# A nanobody against AN1-type zinc finger protein 1-like

Our target came from AN1-type zinc finger protein 1-like of Neognathae: TERIYFQVFLPKGNKEKSKPMFFCSKWSIGKVVDFAASIASLKNDNNKSTSQKLRLCHTASGEALPFEHTLETWLSDKAYPLYNGGNIILEYLDNDVLFIEDTESYFS

Our starting binder was this nanobody: QVQLQESGGGLVQAGGSLRLSCAASGNIDSDYFMGWYRQAPGKEREFVAGIFDDDTLYADSVKGRFTISRDNAKNTVYLQMNSLKPEDTAVYYCAAIDYDTAEFYWGQGTQVTVSS

Structure prediction before any mutation:
Amino acid sequence: TERIYFQVFLPKGNKEKSKPMFFCSKWSIGKVVDFAASIASLKNDNNKSTSQKLRLCHTASGEALPFEHTLETWLSDKAYPLYNGGNIILEYLDNDVLFIEDTESYFS
Amino acid sequence: QVQLQESGGGLVQAGGSLRLSCAASGNIDSDYFMGWYRQAPGKEREFVAGIFDDDTLYADSVKGRFTISRDNAKNTVYLQMNSLKPEDTAVYYCAAIDYDTAEFYWGQGTQVTVSS
């Protein structure tokens, strides 16, 4: 089992800024989000008809990772690879929003 | 299927200690993330601590006071709770998360009550 470690930056306004977590590389992004939400005790209504979804977003591009991709797909991405031990952002986004404009504010 | 049975809850004074146990049965092995969650009256269930192999995770509110450990020979996970506070009062649930599928399995819960 390939274990991937991230420092997961949590939605703005959360008491905790970030938490270290680990995941299976073969999980879908949707499963990664579900697990991370449980560890951070975040409300996760992604399986419901809501105006927002909890999304996993890349720190460099701000892009929300598609739920159906696997984590290992992004580890091998040519343009914006994720790195074991790196950072990633977990945030609520409106359904029609596919990226975060200001990723740097999560690190301060 | 995985079945989980918690034990060790009870009434304790603030500053005291309790040790919770979660016995796991069924097809369980080292590929499960084992965790403790708790739910106080009128609140949502929250994460407390988890363990997978040698890796552990803790909620900030319990870090330094609670310790999770695992005895693979007994298929049992422990939560050592020290320096207990009234805000630790809750039903504590054991959870097993299948690391391949990310499916959750839950115990029935054990009550912990911390009096001032």

The site combined target strands carrying R3, Y5 and F22, a loop bearing W27, and a helical surface presenting F35, S38 and I39. Numbering runs sequentially along each chain, without an antibody scheme. Every complex here was modelled, and every binding outcome predicted rather than measured. Each round made replacements in the best design so far, the incumbent.

## CDR2, CDR3 and the target's strands

We began with A to S at position 59 and T to R at position 101, where the old residues only grazed target K19 and K31, respectively. The variant was predicted to be strongly affinity-lowering. No reliable pose emerged; arginine beside target K31 may have brought charge repulsion.

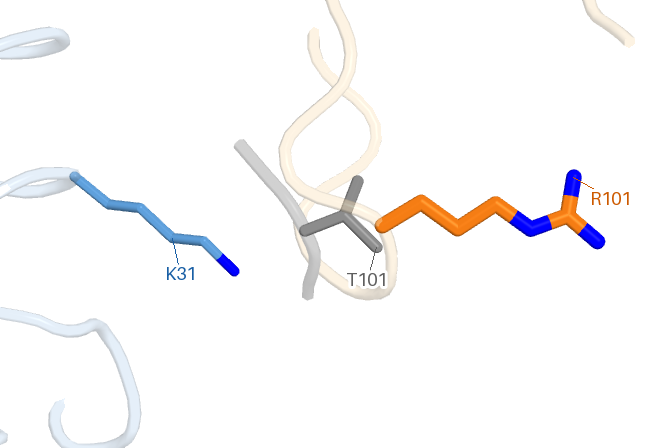
T to R at position 101 near target K31, overlaid on the earlier pose, with the old side chain gray, the new orange and the target blue. In every panel, a dashed line is a polar contact in that particular model; only those that persist from model to model count as bonds in the text.

Round two tried F to L at position 52 and L to Q at position 57. F52 had rested on target R3 and F22, and L57 on target F22 and I39. Predicted affinity worsened sharply. The binder's placement became uncertain, perhaps because polar glutamine suited that greasy surface poorly.

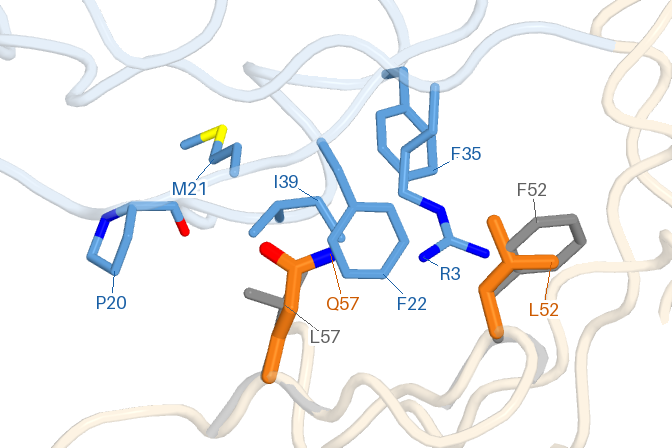
L to Q at position 57 and F to L at position 52, with target R3, F22 and I39.

Round three revisited those contacts with F to W at position 52 and L to A at position 57, adding Y to G at position 99. Y99 had lain against target F23, C24 and W27 and hydrogen-bonded to them. With these replacements, computed binding came out far weaker than the incumbent's. There was no dependable pose; shrinking positions 57 and 99 plausibly removed needed packing.

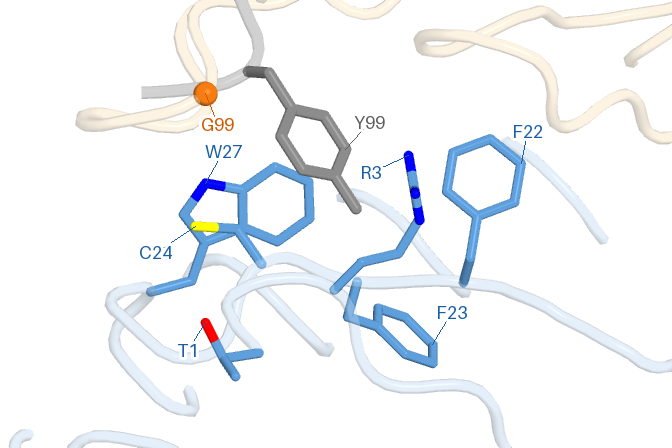
Y to G at position 99, with target F23, C24 and W27.

Next came D to Y at position 53 and D to R at position 55. Both aspartates had formed salt bridges with target R3, and D55 also hydrogen-bonded to target Y5. Given these changes, the variant was expected to fall short of the incumbent. Y53 still touched target R3, and R55 target F22, but those polar bonds were gone, suggesting that R3 preferred an acidic partner.

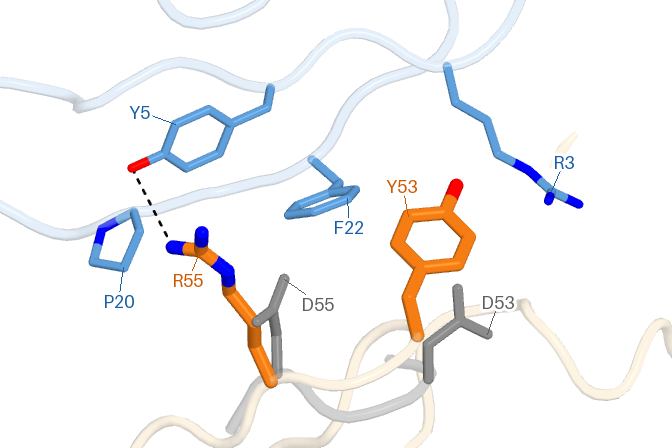
D to R at position 55 and D to Y at position 53 near target R3, Y5 and F22, with the old binder overlaid on the new pose.

Round five combined D to S at position 31, Y to D at position 99 and A to R at position 102. D31 had no steady partner, Y99 covered target F23, C24 and W27, and A102 met target W27 and K31. This binder was a much weaker predicted hit. It could not be placed reliably, possibly because charged groups now faced aromatic surface.

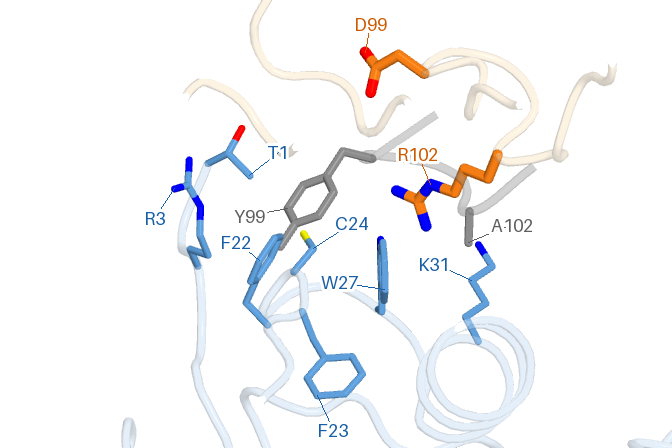
Y to D at position 99 and A to R at position 102, overlaid on the earlier pose near target F23, W27 and K31.

## Around target F22

Round six brought F to L at position 52, D to I at position 55 and A to R at position 59. F52 and D55 had engaged target R3 and F22, while A59 brushed target K19. The prediction classed this variant as severely affinity-lowering. No trustworthy pose resulted, and isoleucine's inability to form D55's salt bridge was one possible cause.

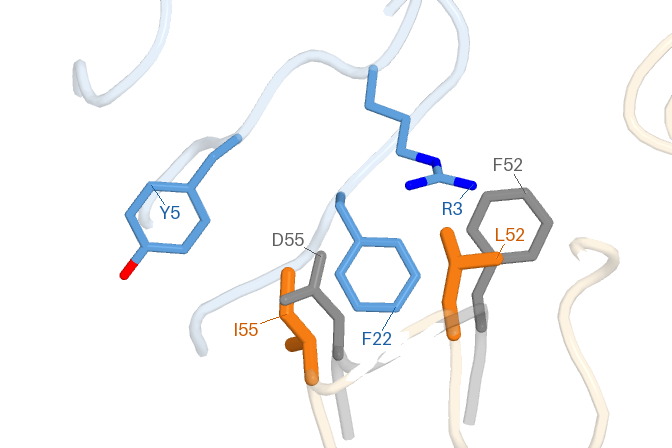
D to I at position 55 and F to L at position 52, with target R3, Y5 and F22.

Then came F to L at position 33 and D to P at position 100. F33 had spanned target F22, F35 and I39; D100 skimmed target W27 and K31. Modelled affinity dropped steeply. With the pose unresolved, either the lost ring or proline's constraint on CDR3 could have been responsible.

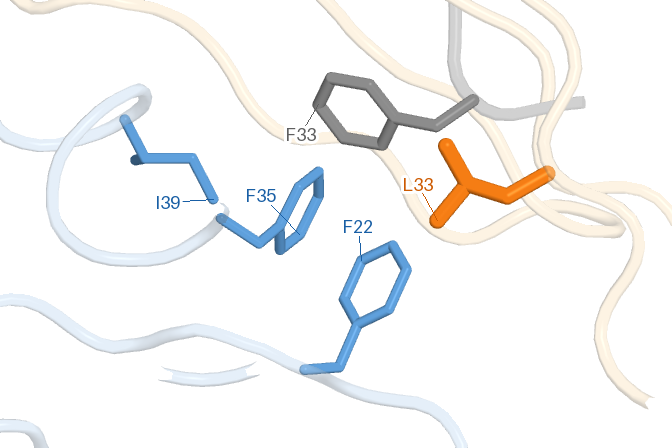
F to L at position 33, with target F22, F35 and I39.

Round eight tried D to S at position 53, L to H at position 57 and A to H at position 102. The old residues had met target R3, the F22–I39 patch and the W27–K31 patch, respectively. Predicted binding came out far below the incumbent's. No clear pose formed; histidine may have been too polar at 57 or too bulky at 102.

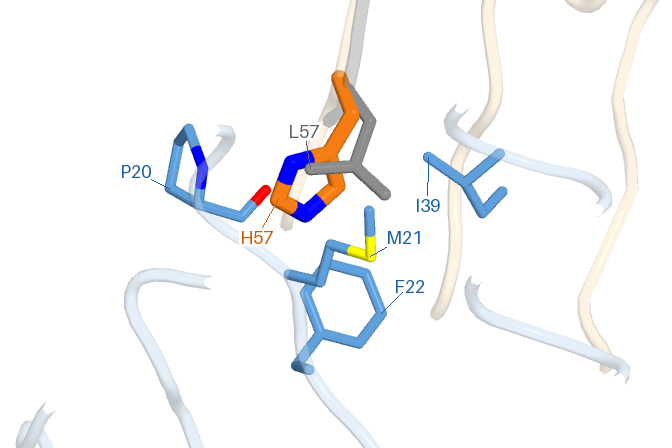
L to H at position 57, overlaid on the earlier pose near target F22 and I39.

Round nine paired F to Y at position 33, on target F22, F35 and I39, with D to W at position 100, on the fringe of target W27 and K31. Given this pair, the variant was expected to trail the incumbent. Y33 kept its partners and W100 reached target E2 and C24, but L57 lost target I39 and Y99 stopped packing against target W27. Those losses may have outweighed the gains.

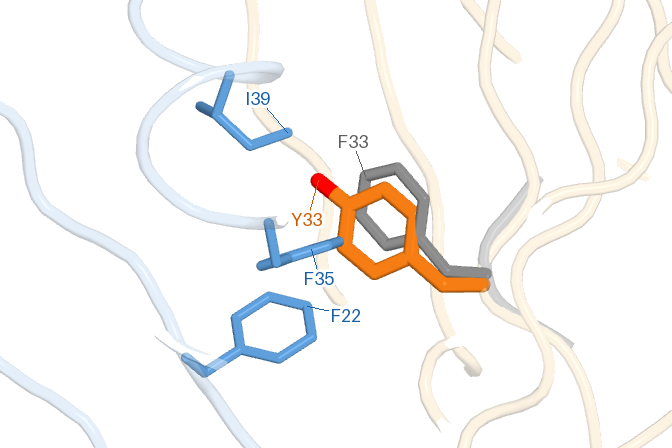
F to Y at position 33, with target F22, F35 and I39.

Round ten paired F to L at position 52, on target R3 and F22, with A to G at position 102, on target W27 and K31. This binder was a stronger predicted hit and became the incumbent. L52 kept the same partners, G102 only grazed target W27, and Y99 gained target F35. Trimming may have let the loops settle closer, though neither replacement was tested alone.

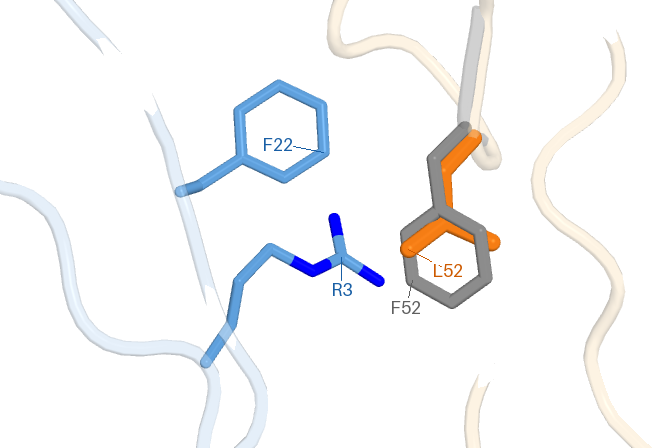
F to L at position 52, with target R3 and F22.

Round eleven made F to M at position 33, L to E at position 52 and F to N at position 104. F33 and L52 had shared target F22, while F104 leaned on target S38. The variant was computed to be strongly affinity-lowering. It had no reliable pose, plausibly because too much nonpolar packing was disturbed at once.

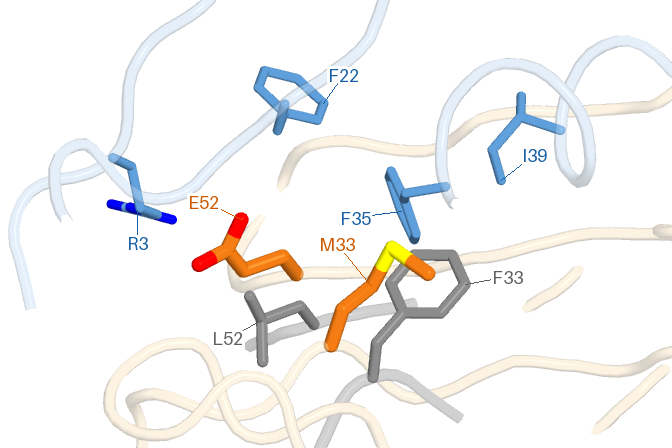
F to M at position 33 and L to E at position 52, with target R3, F22, F35 and I39.

## Target W27, F35 and their surroundings

Round twelve tried D to N at position 31, which lacked a steady contact, and Y to F at position 99. By then Y99 touched target F22, F23, C24, W27 and F35. Predicted affinity improved, and both replacements were kept. N31 remained unengaged. F99 retained the packing and its backbone bond to target W27, but lost tyrosine's hydrogen bonds to the backbone of target F22 and F23. Perhaps those had not repaid the cost of taking the hydroxyl out of water.

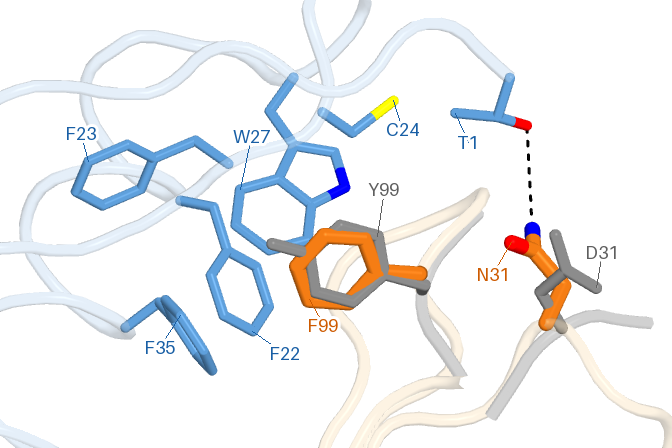
Y to F at position 99 and D to N at position 31, with target F22, F23, W27 and F35.

Next were N to T at position 31, L to P at position 57 and G to I at position 102. N31 had no steady partner, L57 covered target F22 and I39, and G102 skimmed target W27 and K31. Modelled binding came out much weaker than the incumbent's. The pose was uncertain; proline may have distorted CDR2, or isoleucine crowded the target.

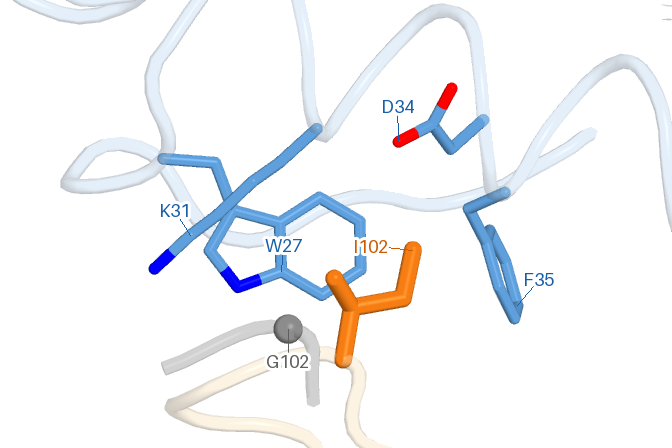
G to I at position 102, with target W27, K31, D34 and F35.

Round fourteen combined L to A at position 52, on target R3 and F22, with F to Y at position 99, amid the target's aromatic residues. The variant was expected to fall far short of the incumbent. A52 kept only target F22, and Y99 only target W27. Since tyrosine had packed broadly before, I suspect the shortened residue 52 helped loosen the interface.

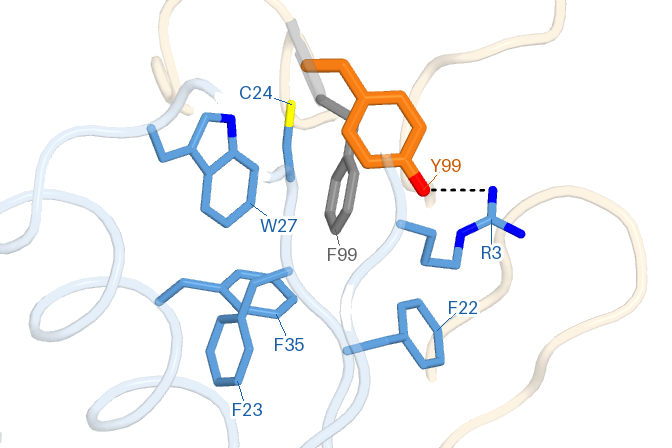
F to Y at position 99, with target F22, F23, W27 and F35.

Round fifteen made Y to K at position 58, whose backbone had bonded to target K19, and F to L at position 99, in that same aromatic patch. This binder was a far weaker predicted hit. K58 merely brushed target K19 and L99 held only target W27, suggesting that leucine could not cover what the ring had.

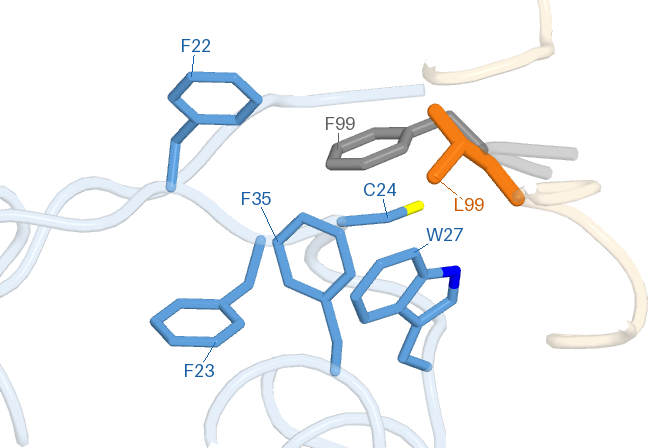
F to L at position 99, with target F22, F23, C24, W27 and F35.

Round sixteen brought M to L at position 34, I to V at position 97 and F to W at position 104. M34 had no stable contact, I97 touched target F35, and F104 target F35 and S38. The variant was predicted to be affinity-enhancing and took over as incumbent. L34 stayed unengaged, V97 added target W27, W104 kept the same partners, and F99 lost target C24. Together, the replacements may have improved the fit around target F35.

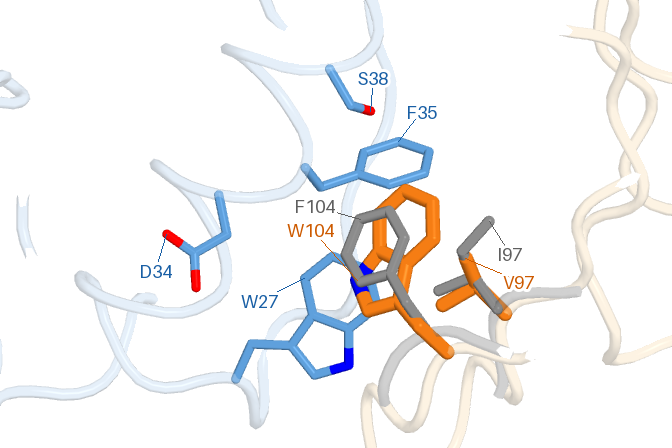
F to W at position 104 and I to V at position 97, with target W27, F35 and S38.

Then came D to Y at position 55, which had engaged target R3, Y5 and F22, and F to L at position 99, on target F22, F23, W27 and F35. Computed affinity worsened greatly. Y55 hydrogen-bonded to the backbone of target P20, and D53 formed a salt bridge with target R3, but L99 again held only target W27. The new bonds apparently could not offset the lost contacts.

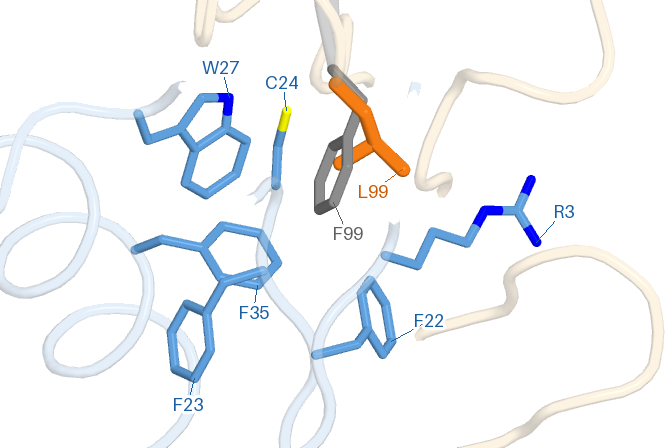
F to L at position 99, with target R3, F22, F23, W27 and F35.

Round eighteen tried F to L at position 33, D to W at position 53 and D to N at position 100. F33 had bridged target F22, F35 and I39, D53 grazed target R3, and D100 sat near the like-charged target E2. Predicted binding came out far weaker than the incumbent's. No credible pose emerged; as in round seven, removing the ring at 33 may have contributed.

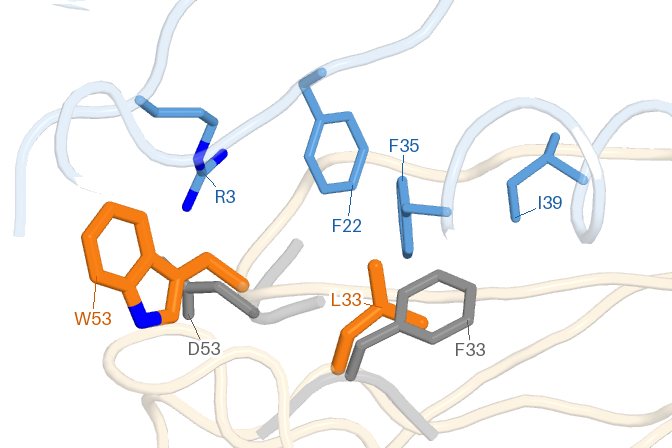
F to L at position 33 and D to W at position 53, with target R3, F22, F35 and I39.

## The whole interface

The best design came from round sixteen. It carried N31, L34, L52, V97, F99, G102 and W104, had a confidently modelled interface, and was predicted to bind far better than the start.

Its sequence was: QVQLQESGGGLVQAGGSLRLSCAASGNIDSNYFLGWYRQAPGKEREFVAGILDDDTLYADSVKGRFTISRDNAKNTVYLQMNSLKPEDTAVYYCAAVDFDTGEWYWGQGTQVTVSS

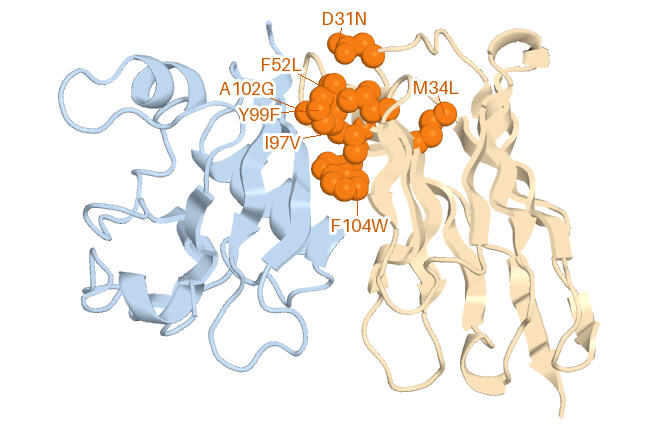
The final complex, with the target pale blue, the binder pale orange and side chains differing from the start as orange spheres.

So what did this target want? The predictions favored a nonpolar core: phenylalanine at binder positions 33 and 99 and leucine at 52 and 57, gathered around target F22, with V97 and W104 against target F35. They favored an acid at 55, facing target R3 and Y5, and a tiny residue at 102. The binder's framework residues Y37 and F47 met target S38 and I39 but were never varied.

The predictions disfavored variants that removed the rings at 33 or 99, put polar groups at 52 or 57, shortened either to alanine, gave up D55, or added bulk at 102. Because replacements always came in groups, each of these preferences remained an inference.